# Substitutions in a minibinder against a bacterial DUF6917 protein

The target is a bacterial DUF6917 domain-containing protein.

Target sequence: METLRYSAKRHVEGQLVYVLHTRTDERWMHLEDVPSRALLAGEIHELALSINDDLKPTAGVRDVVYIGFFEITVAGIADVGDEVWAGDVHLGDLAGFDFVHMPNHLNVVLSTNQAATGAEMGFDVGTSIRFRTPEGSVLPNVGPRDA

Starting binder: SNFTPEEERELDEFEARIAQMTDDELAELILQLQREVHRDPDDLVKEQMWVIAFQLFVQRIKERR

Co-folded model of the target and the binder:
Amino acid sequence: METLRYSAKRHVEGQLVYVLHTRTDERWMHLEDVPSRALLAGEIHELALSINDDLKPTAGVRDVVYIGFFEITVAGIADVGDEVWAGDVHLGDLAGFDFVHMPNHLNVVLSTNQAATGAEMGFDVGTSIRFRTPEGSVLPNVGPRDA
Amino acid sequence: SNFTPEEERELDEFEARIAQMTDDELAELILQLQREVHRDPDDLVKEQMWVIAFQLFVQRIKERR
Repeated sequence: METLRYSAKRHVEGQLVYVLHTRTDERWMHLEDVPSRALLAGEIHELALSINDDLKPTAGVRDVVYIGFFEITVAGIADVGDEVWAGDVHLGDLAGFDFVHMPNHLNVVLSTNQAATGAEMGFDVGTSIRFRTPEGSVLPNVGPRDA
Repeated sequence: SNFTPEEERELDEFEARIAQMTDDELAELILQLQREVHRDPDDLVKEQMWVIAFQLFVQRIKERR
């Protein structure tokens, strides 16, 4: 019962509005020290992948593979560790956010084992983007008691 | 504004120039400007160029619906 209440957060949904075909090792990002962000409908964010295995809030990110820009269609809470899906493809897991100076634009960075650009994946404008809580996960503000 | 008249002219010329870009060219410029701003956060003119370019891009996306 209580895990259902915590897992009933509103999950963020959106769609690609522009598909990217670029990658770079010169991004120079710093993931914010926050485990969660509210994302509001109408915001347009950048979605990028990295294969670095140490990605977590506060990490530096030098190399990324871009998926695209996506617009939020269902507002919600995005948590570090959420699975992020494009259509039926699990792109990776949310590693963190990089802030750009505009308040309604984030660089949303995912950890993945195999990175490909949005173009290499064959995505189109309108491809769904969905954030999902992993099965069996514990919400960030709820810790298990000693096991 | 915190820009000099010369900087304002540079920004106006930039805005006029990017108005001629395709969506693909504009997207690539936005990504390039983001990298440049992260490398030199004191370059306020470049940061403003990024803002102008991204606002135009968002406007074009929203007009397509």

All structures and outcomes here are computed, not measured, so real binding may differ.

## Candidate 1

Q: What does Ala27Tyr, in binder helix 2, do to the starting design, our first reference?

A: It is predicted to bind much worse. Alanine packs against target Tyr18, whereas with tyrosine the model finds no reliable placement for the binder. The ring probably needs more room than there is.

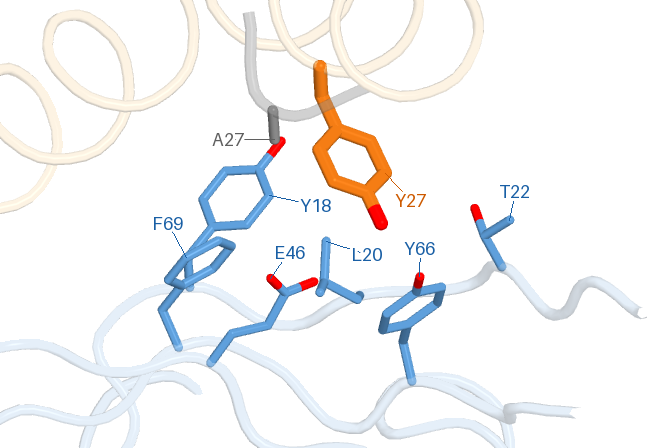
Ala27Tyr near target Tyr18, Leu20 and Phe69, with the old side chain gray, the new one orange and target residues blue. Throughout, dashed lines are the polar contacts of just the one model drawn; the description keeps to bonds found in a majority of the models.

## Candidate 2

Q: How does Gln34Phe, also in helix 2, fare?

A: The model makes it less likely to bind. Glutamine lies against target Arg27 and hydrogen-bonds to Glu46. Phenylalanine touches the target's Arg27, Phe99, Val100 and Asn107 but cannot form that bond, which may matter in a partly polar site.

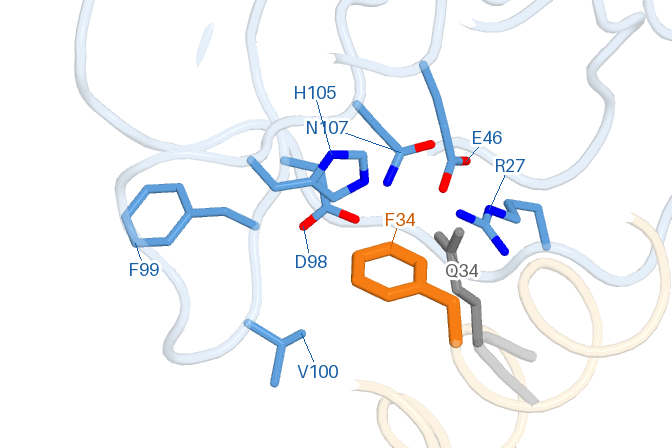
Gln34Phe with target Arg27, Glu46, Phe99 and Val100.

## Candidate 3

Q: What about Arg65His, at the binder's C-terminus?

A: Predicted binding is about the same. Arginine's salt bridge to target Glu71 goes, and histidine finds no lasting partner, while binder Gln55 meets target Met102. The bridge seems dispensable, and the reference stays.

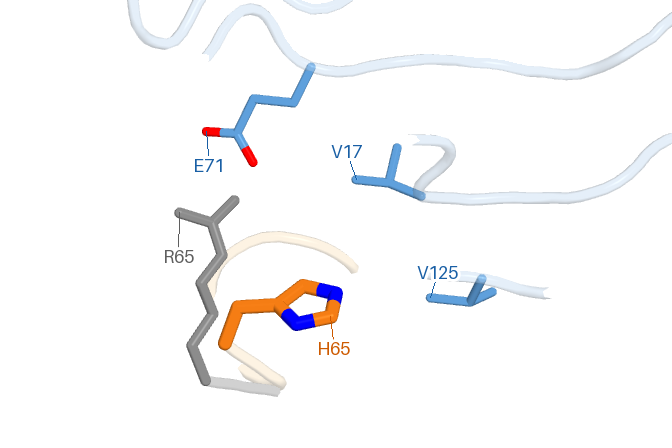
Arg65His with target Val17 and Glu71.

## Candidate 4

Q: What follows from Asp24Glu in helix 2?

A: It is predicted to bind better and becomes the reference. Aspartate's hydrogen bonds to target Tyr18 give way to slight contact, while binder Arg35 and Arg39 now reach target Thr24 and Trp28, respectively. These contacts do not clearly explain the gain.

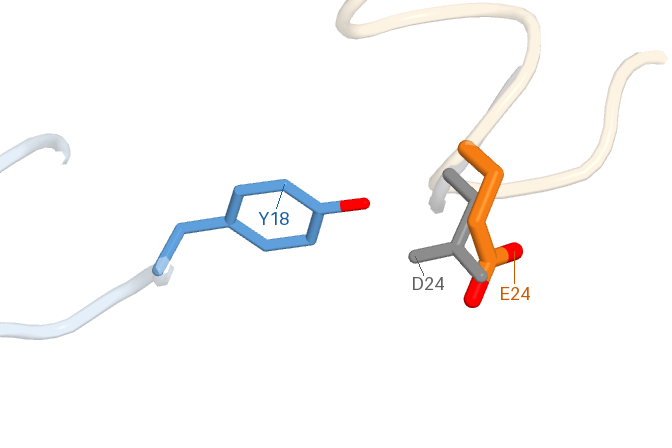
Asp24Glu with target Tyr18.

## Candidate 5

Q: How does Gln34Glu compare?

A: This substitution is predicted to strengthen binding and is carried forward. Glutamine hydrogen-bonds to target Arg27 and Glu46. Glutamate makes a salt bridge with Arg27 and touches target Val100, and binder Arg39 pairs with target Glu26. The attractions plausibly outweigh repulsion from nearby Glu46.

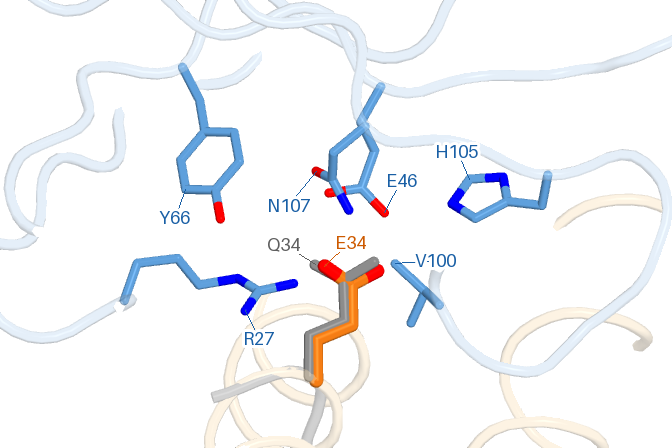
Gln34Glu with target Arg27, Glu46 and Val100.

## Candidate 6

Q: What does Trp50Phe do in helix 3?

A: The model sees little difference, so tryptophan stays. Both rings rest on target Val100, Met102 and His105, suggesting that the smaller aromatic covers this patch adequately.

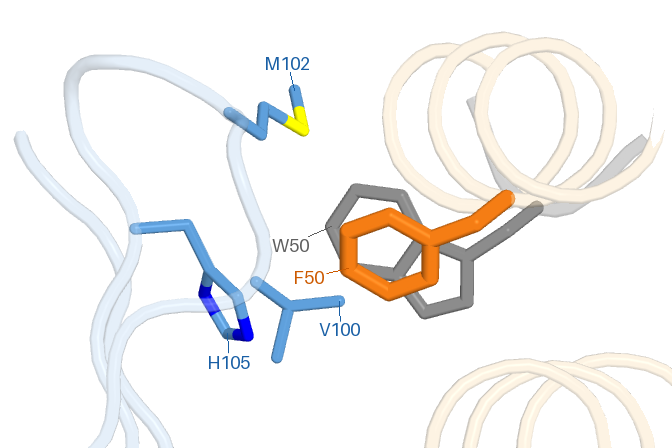
Trp50Phe with target Val100, Met102 and His105.

## Candidate 7

Q: And Lys62Arg, late in helix 3?

A: Predicted binding holds level, and the reference stands. Arginine keeps lysine's salt bridge to target Glu71 and adds a hydrogen bond to the backbone of Gly42. Binder Ile61 loses contact with target Ile44, possibly offsetting this.

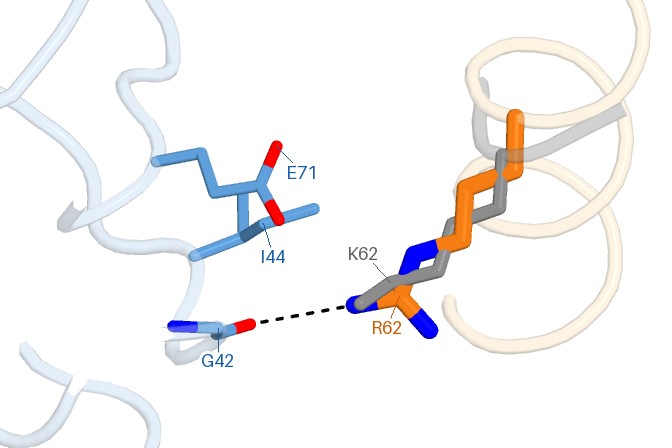
Lys62Arg with target Gly42, Ile44 and Glu71.

## Candidate 8

Q: What happens with Phe57His in helix 3?

A: By the model, it is far less likely to bind. Phenylalanine packs against target Tyr18 and Phe69, and with histidine no dependable complex emerges. A smaller, polar ring probably suits this hydrophobic surface poorly.

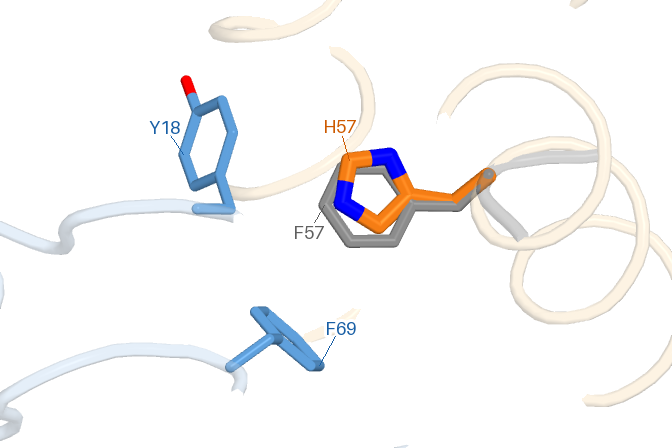
Phe57His, laid onto the earlier design's pose, with target Tyr18 and Phe69.

## Candidate 9

Q: What comes of reversing a charge in helix 2 with Arg35Glu?

A: It is about as likely to bind, by the model, and is not kept. Arginine lies along target Glu26 and Arg27. Glutamate still touches Arg27 and hydrogen-bonds to target Thr24, perhaps compensating for a like charge near Glu26.

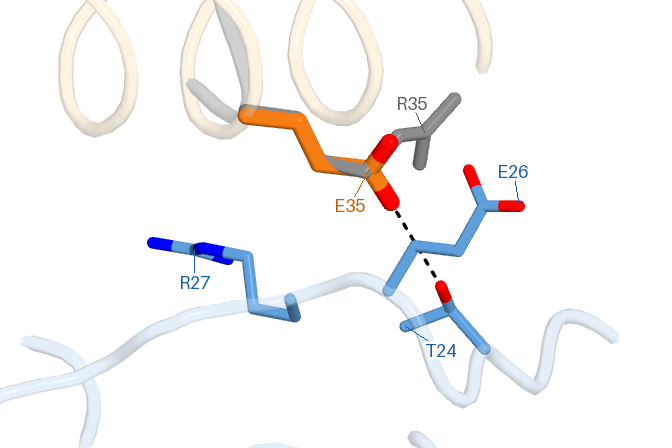
Arg35Glu with target Thr24, Glu26 and Arg27.

## Candidate 10

Q: How does Asp23Ile, early in helix 2, perform?

A: Predicted binding hardly moves, so aspartate stays. Isoleucine packs against target Tyr18, which aspartate only grazes. However, binder Glu24 loses the hydrogen bonds it makes to target Tyr18 and His21 in the current reference, so the changes may cancel.

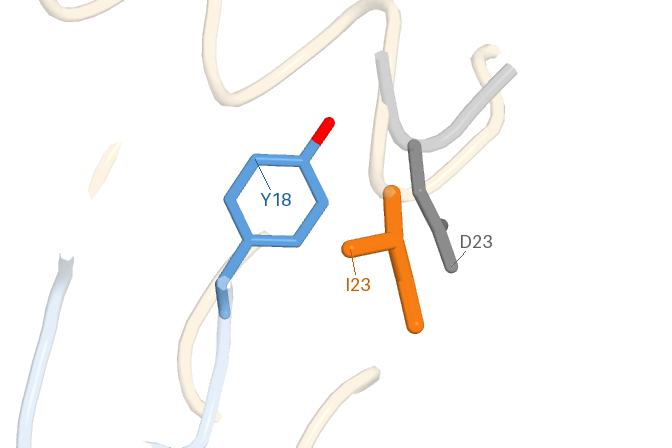
Asp23Ile with target Tyr18.

## Candidate 11

Q: What does Asp23Gln/Glu47Gln do across helices 2 and 3?

A: The pair is predicted to bind about equally well and is set aside. Gln23 settles against target Tyr18, and binder Glu24 again loses its hydrogen bonds. Gln47 touches target His101 without glutamate's hydrogen bond. The individual effects cannot be separated.

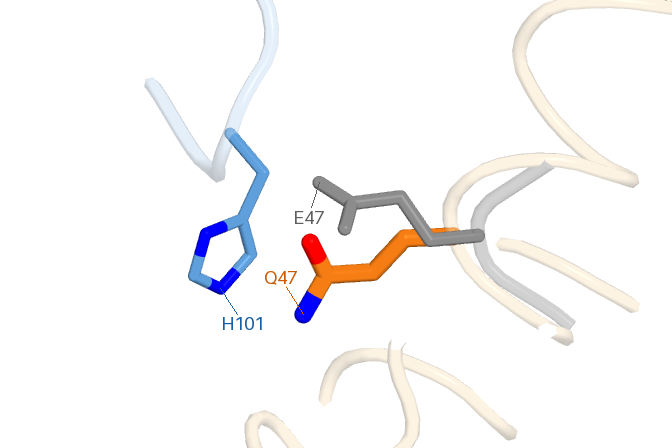
Glu47Gln with target His101.

## Candidate 12

Q: How does Glu34Pro/Phe57Val turn out?

A: Together they are predicted to weaken binding greatly, leaving no trustworthy pose. Proline removes the charge facing target Arg27 and may distort helix 2. Valine removes the ring against target Tyr18 and Phe69. Either or both could be responsible.

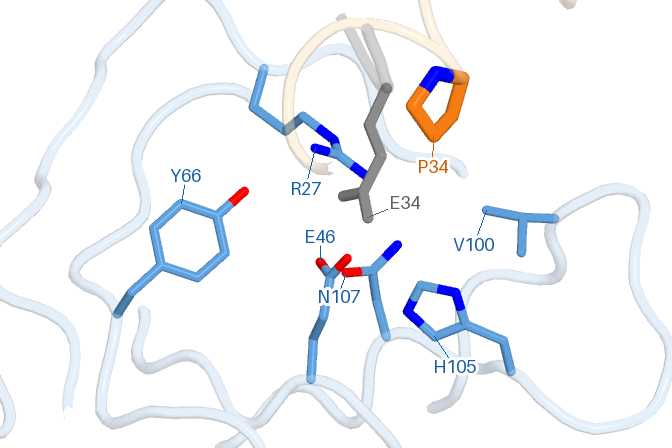
Glu34Pro with target Arg27, Glu46 and Val100.

## Candidate 13

Q: What about Glu28Gln/Val58Gly, in helices 2 and 3?

A: Predicted binding is essentially unchanged, as is the reference. Glutamine preserves the hydrogen bond to target Thr22, while glycine gives up most of valine's contact with target Ile44. New contacts, including binder Asp23 and Glu24 with target Tyr18, may compensate.

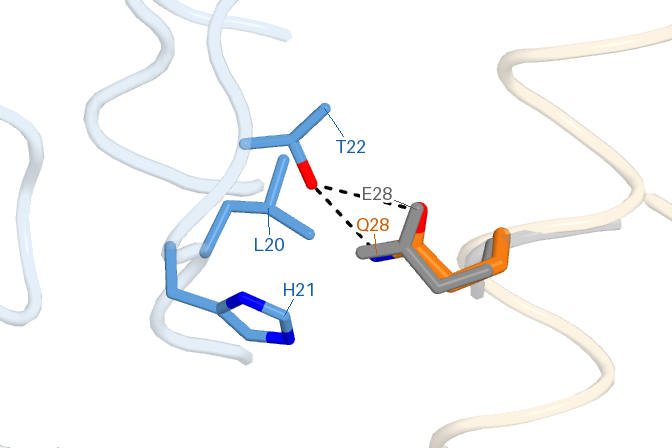
Glu28Gln with target Leu20, His21 and Thr22.

## Candidate 14

Q: What does Ala27Tyr do in the current reference?

A: Again it is predicted to bind much worse. Tyrosine meets target Leu20 and Phe69 instead of alanine's partner Tyr18, and the binder shifts. Binder Glu24 loses its hydrogen bonds, and Leu31 leaves target Leu20. Crowding would explain both results here.

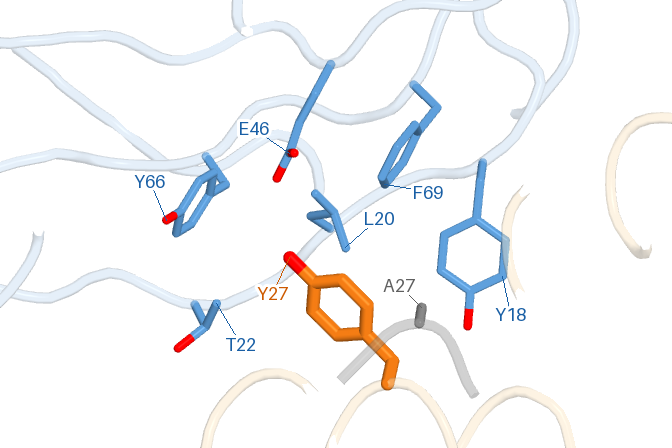
Ala27Tyr with target Tyr18, Leu20 and Phe69.

## Candidate 15

Q: How does Arg35Tyr compare?

A: The model finds binding about equally likely, and arginine remains. Tyrosine keeps contact with target Glu26 and trades Arg27 for Trp28, while binder Arg39 loses its salt bridge to Glu26. Position 35 appears to tolerate varied chemistry.

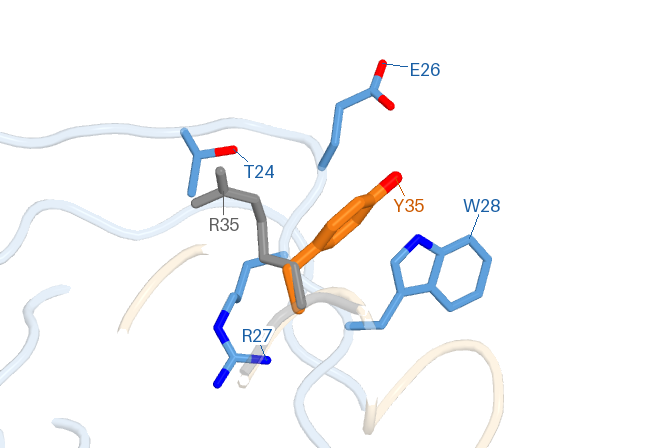
Arg35Tyr with target Glu26, Arg27 and Trp28.

## Candidate 16

Q: What results from Val37Ile/Lys62Arg, in helices 2 and 3?

A: The pair is predicted to bind better and becomes the reference. Valine only brushes target His101, whereas the larger isoleucine packs against target Phe99, joined by binder Glu34 and Trp50. Glu34 loses its bridge to target Arg27, and Arg62 trades lysine's bridge to target Glu71 for a hydrogen bond to Gly42's backbone. Lys62Arg alone was neutral, which points to isoleucine, though the two may cooperate.

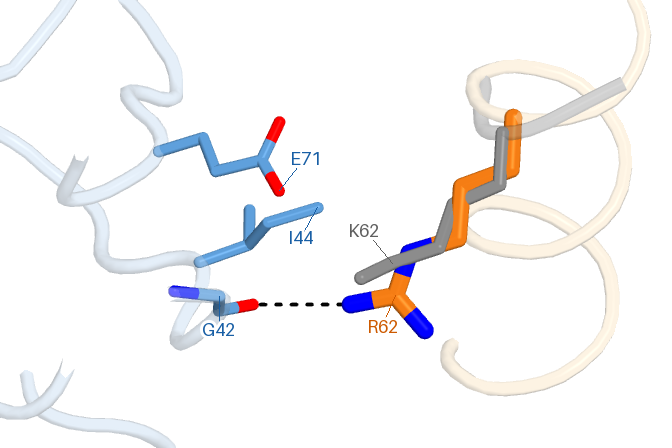
Lys62Arg with target Gly42, Ile44 and Glu71.

## Candidate 17

Q: What is the effect of Glu34Gly?

A: Binding is predicted to weaken. Glycine's backbone hydrogen-bonds to target Arg27, but glutamate's contact with target Phe99 disappears, as does binder Ile37's. Glycine also tends to destabilize helices. A long, polar side chain seems preferable here.

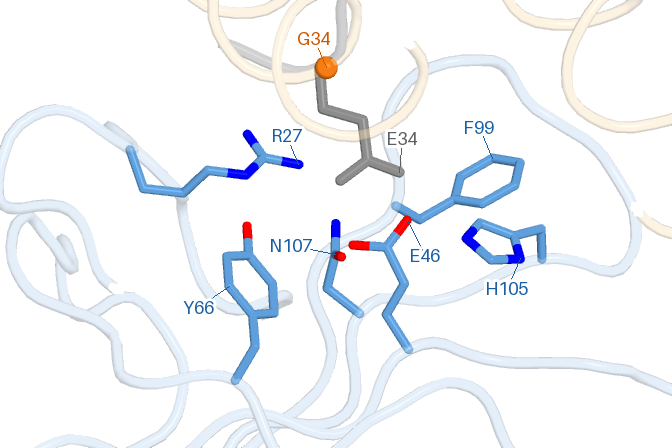
Glu34Gly with target Arg27, Glu46 and Phe99.

## Candidate 18

Q: What does Glu24Lys do?

A: It is predicted to bind about as well, so glutamate stays. Lysine keeps the backbone hydrogen bond to target Tyr18 and rests against His21 instead of hydrogen-bonding to it. With both beating or matching earlier designs, length may matter more than charge here.

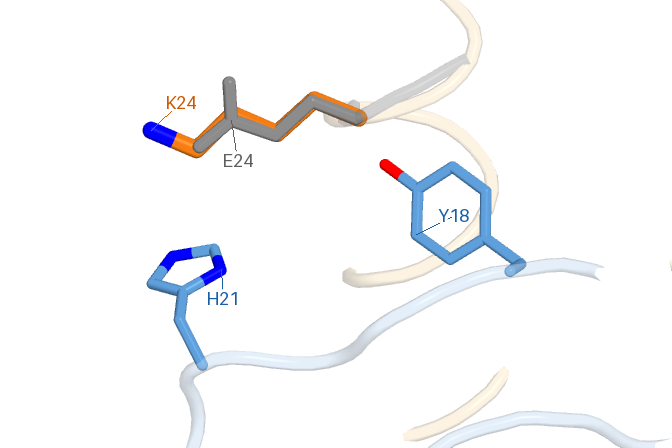
Glu24Lys with target Tyr18 and His21.

## The resulting design

The best design overall is candidate 16, carrying Asp24Glu/Gln34Glu/Val37Ile/Lys62Arg. It is predicted to bind much better than the start, with a confidently modelled interface.

Final binder: SNFTPEEERELDEFEARIAQMTDEELAELILQLEREIHRDPDDLVKEQMWVIAFQLFVQRIRERR

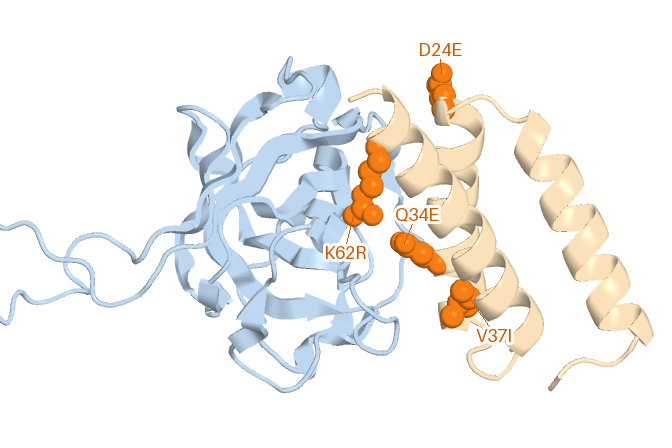
The final complex, with the target pale blue, the binder pale orange and side chains differing from the start as orange spheres.

## What the target wants

The predictions favor hydrophobic side chains against the target's strands: small Ala27 at Tyr18, Leu31 at Leu20 and Tyr66, Phe54 at Ile44 and Phe69, and Phe57 at Tyr18 and Phe69. Leu31 and Phe54 are supported by contacts alone. Against the target loop spanning Phe99 to His105, they favor an aromatic at binder position 50 and probably isoleucine at 37.

Among polar binder positions, glutamate does best at 34, near target Arg27 and Phe99, although its salt bridge comes and goes. Position 24 favors glutamate or lysine, while 23, 35, 62 and 65 tolerate the changes tried.

The model disfavors tyrosine at binder position 27, histidine at 57, phenylalanine or glycine at 34, and Pro34 combined with Val57.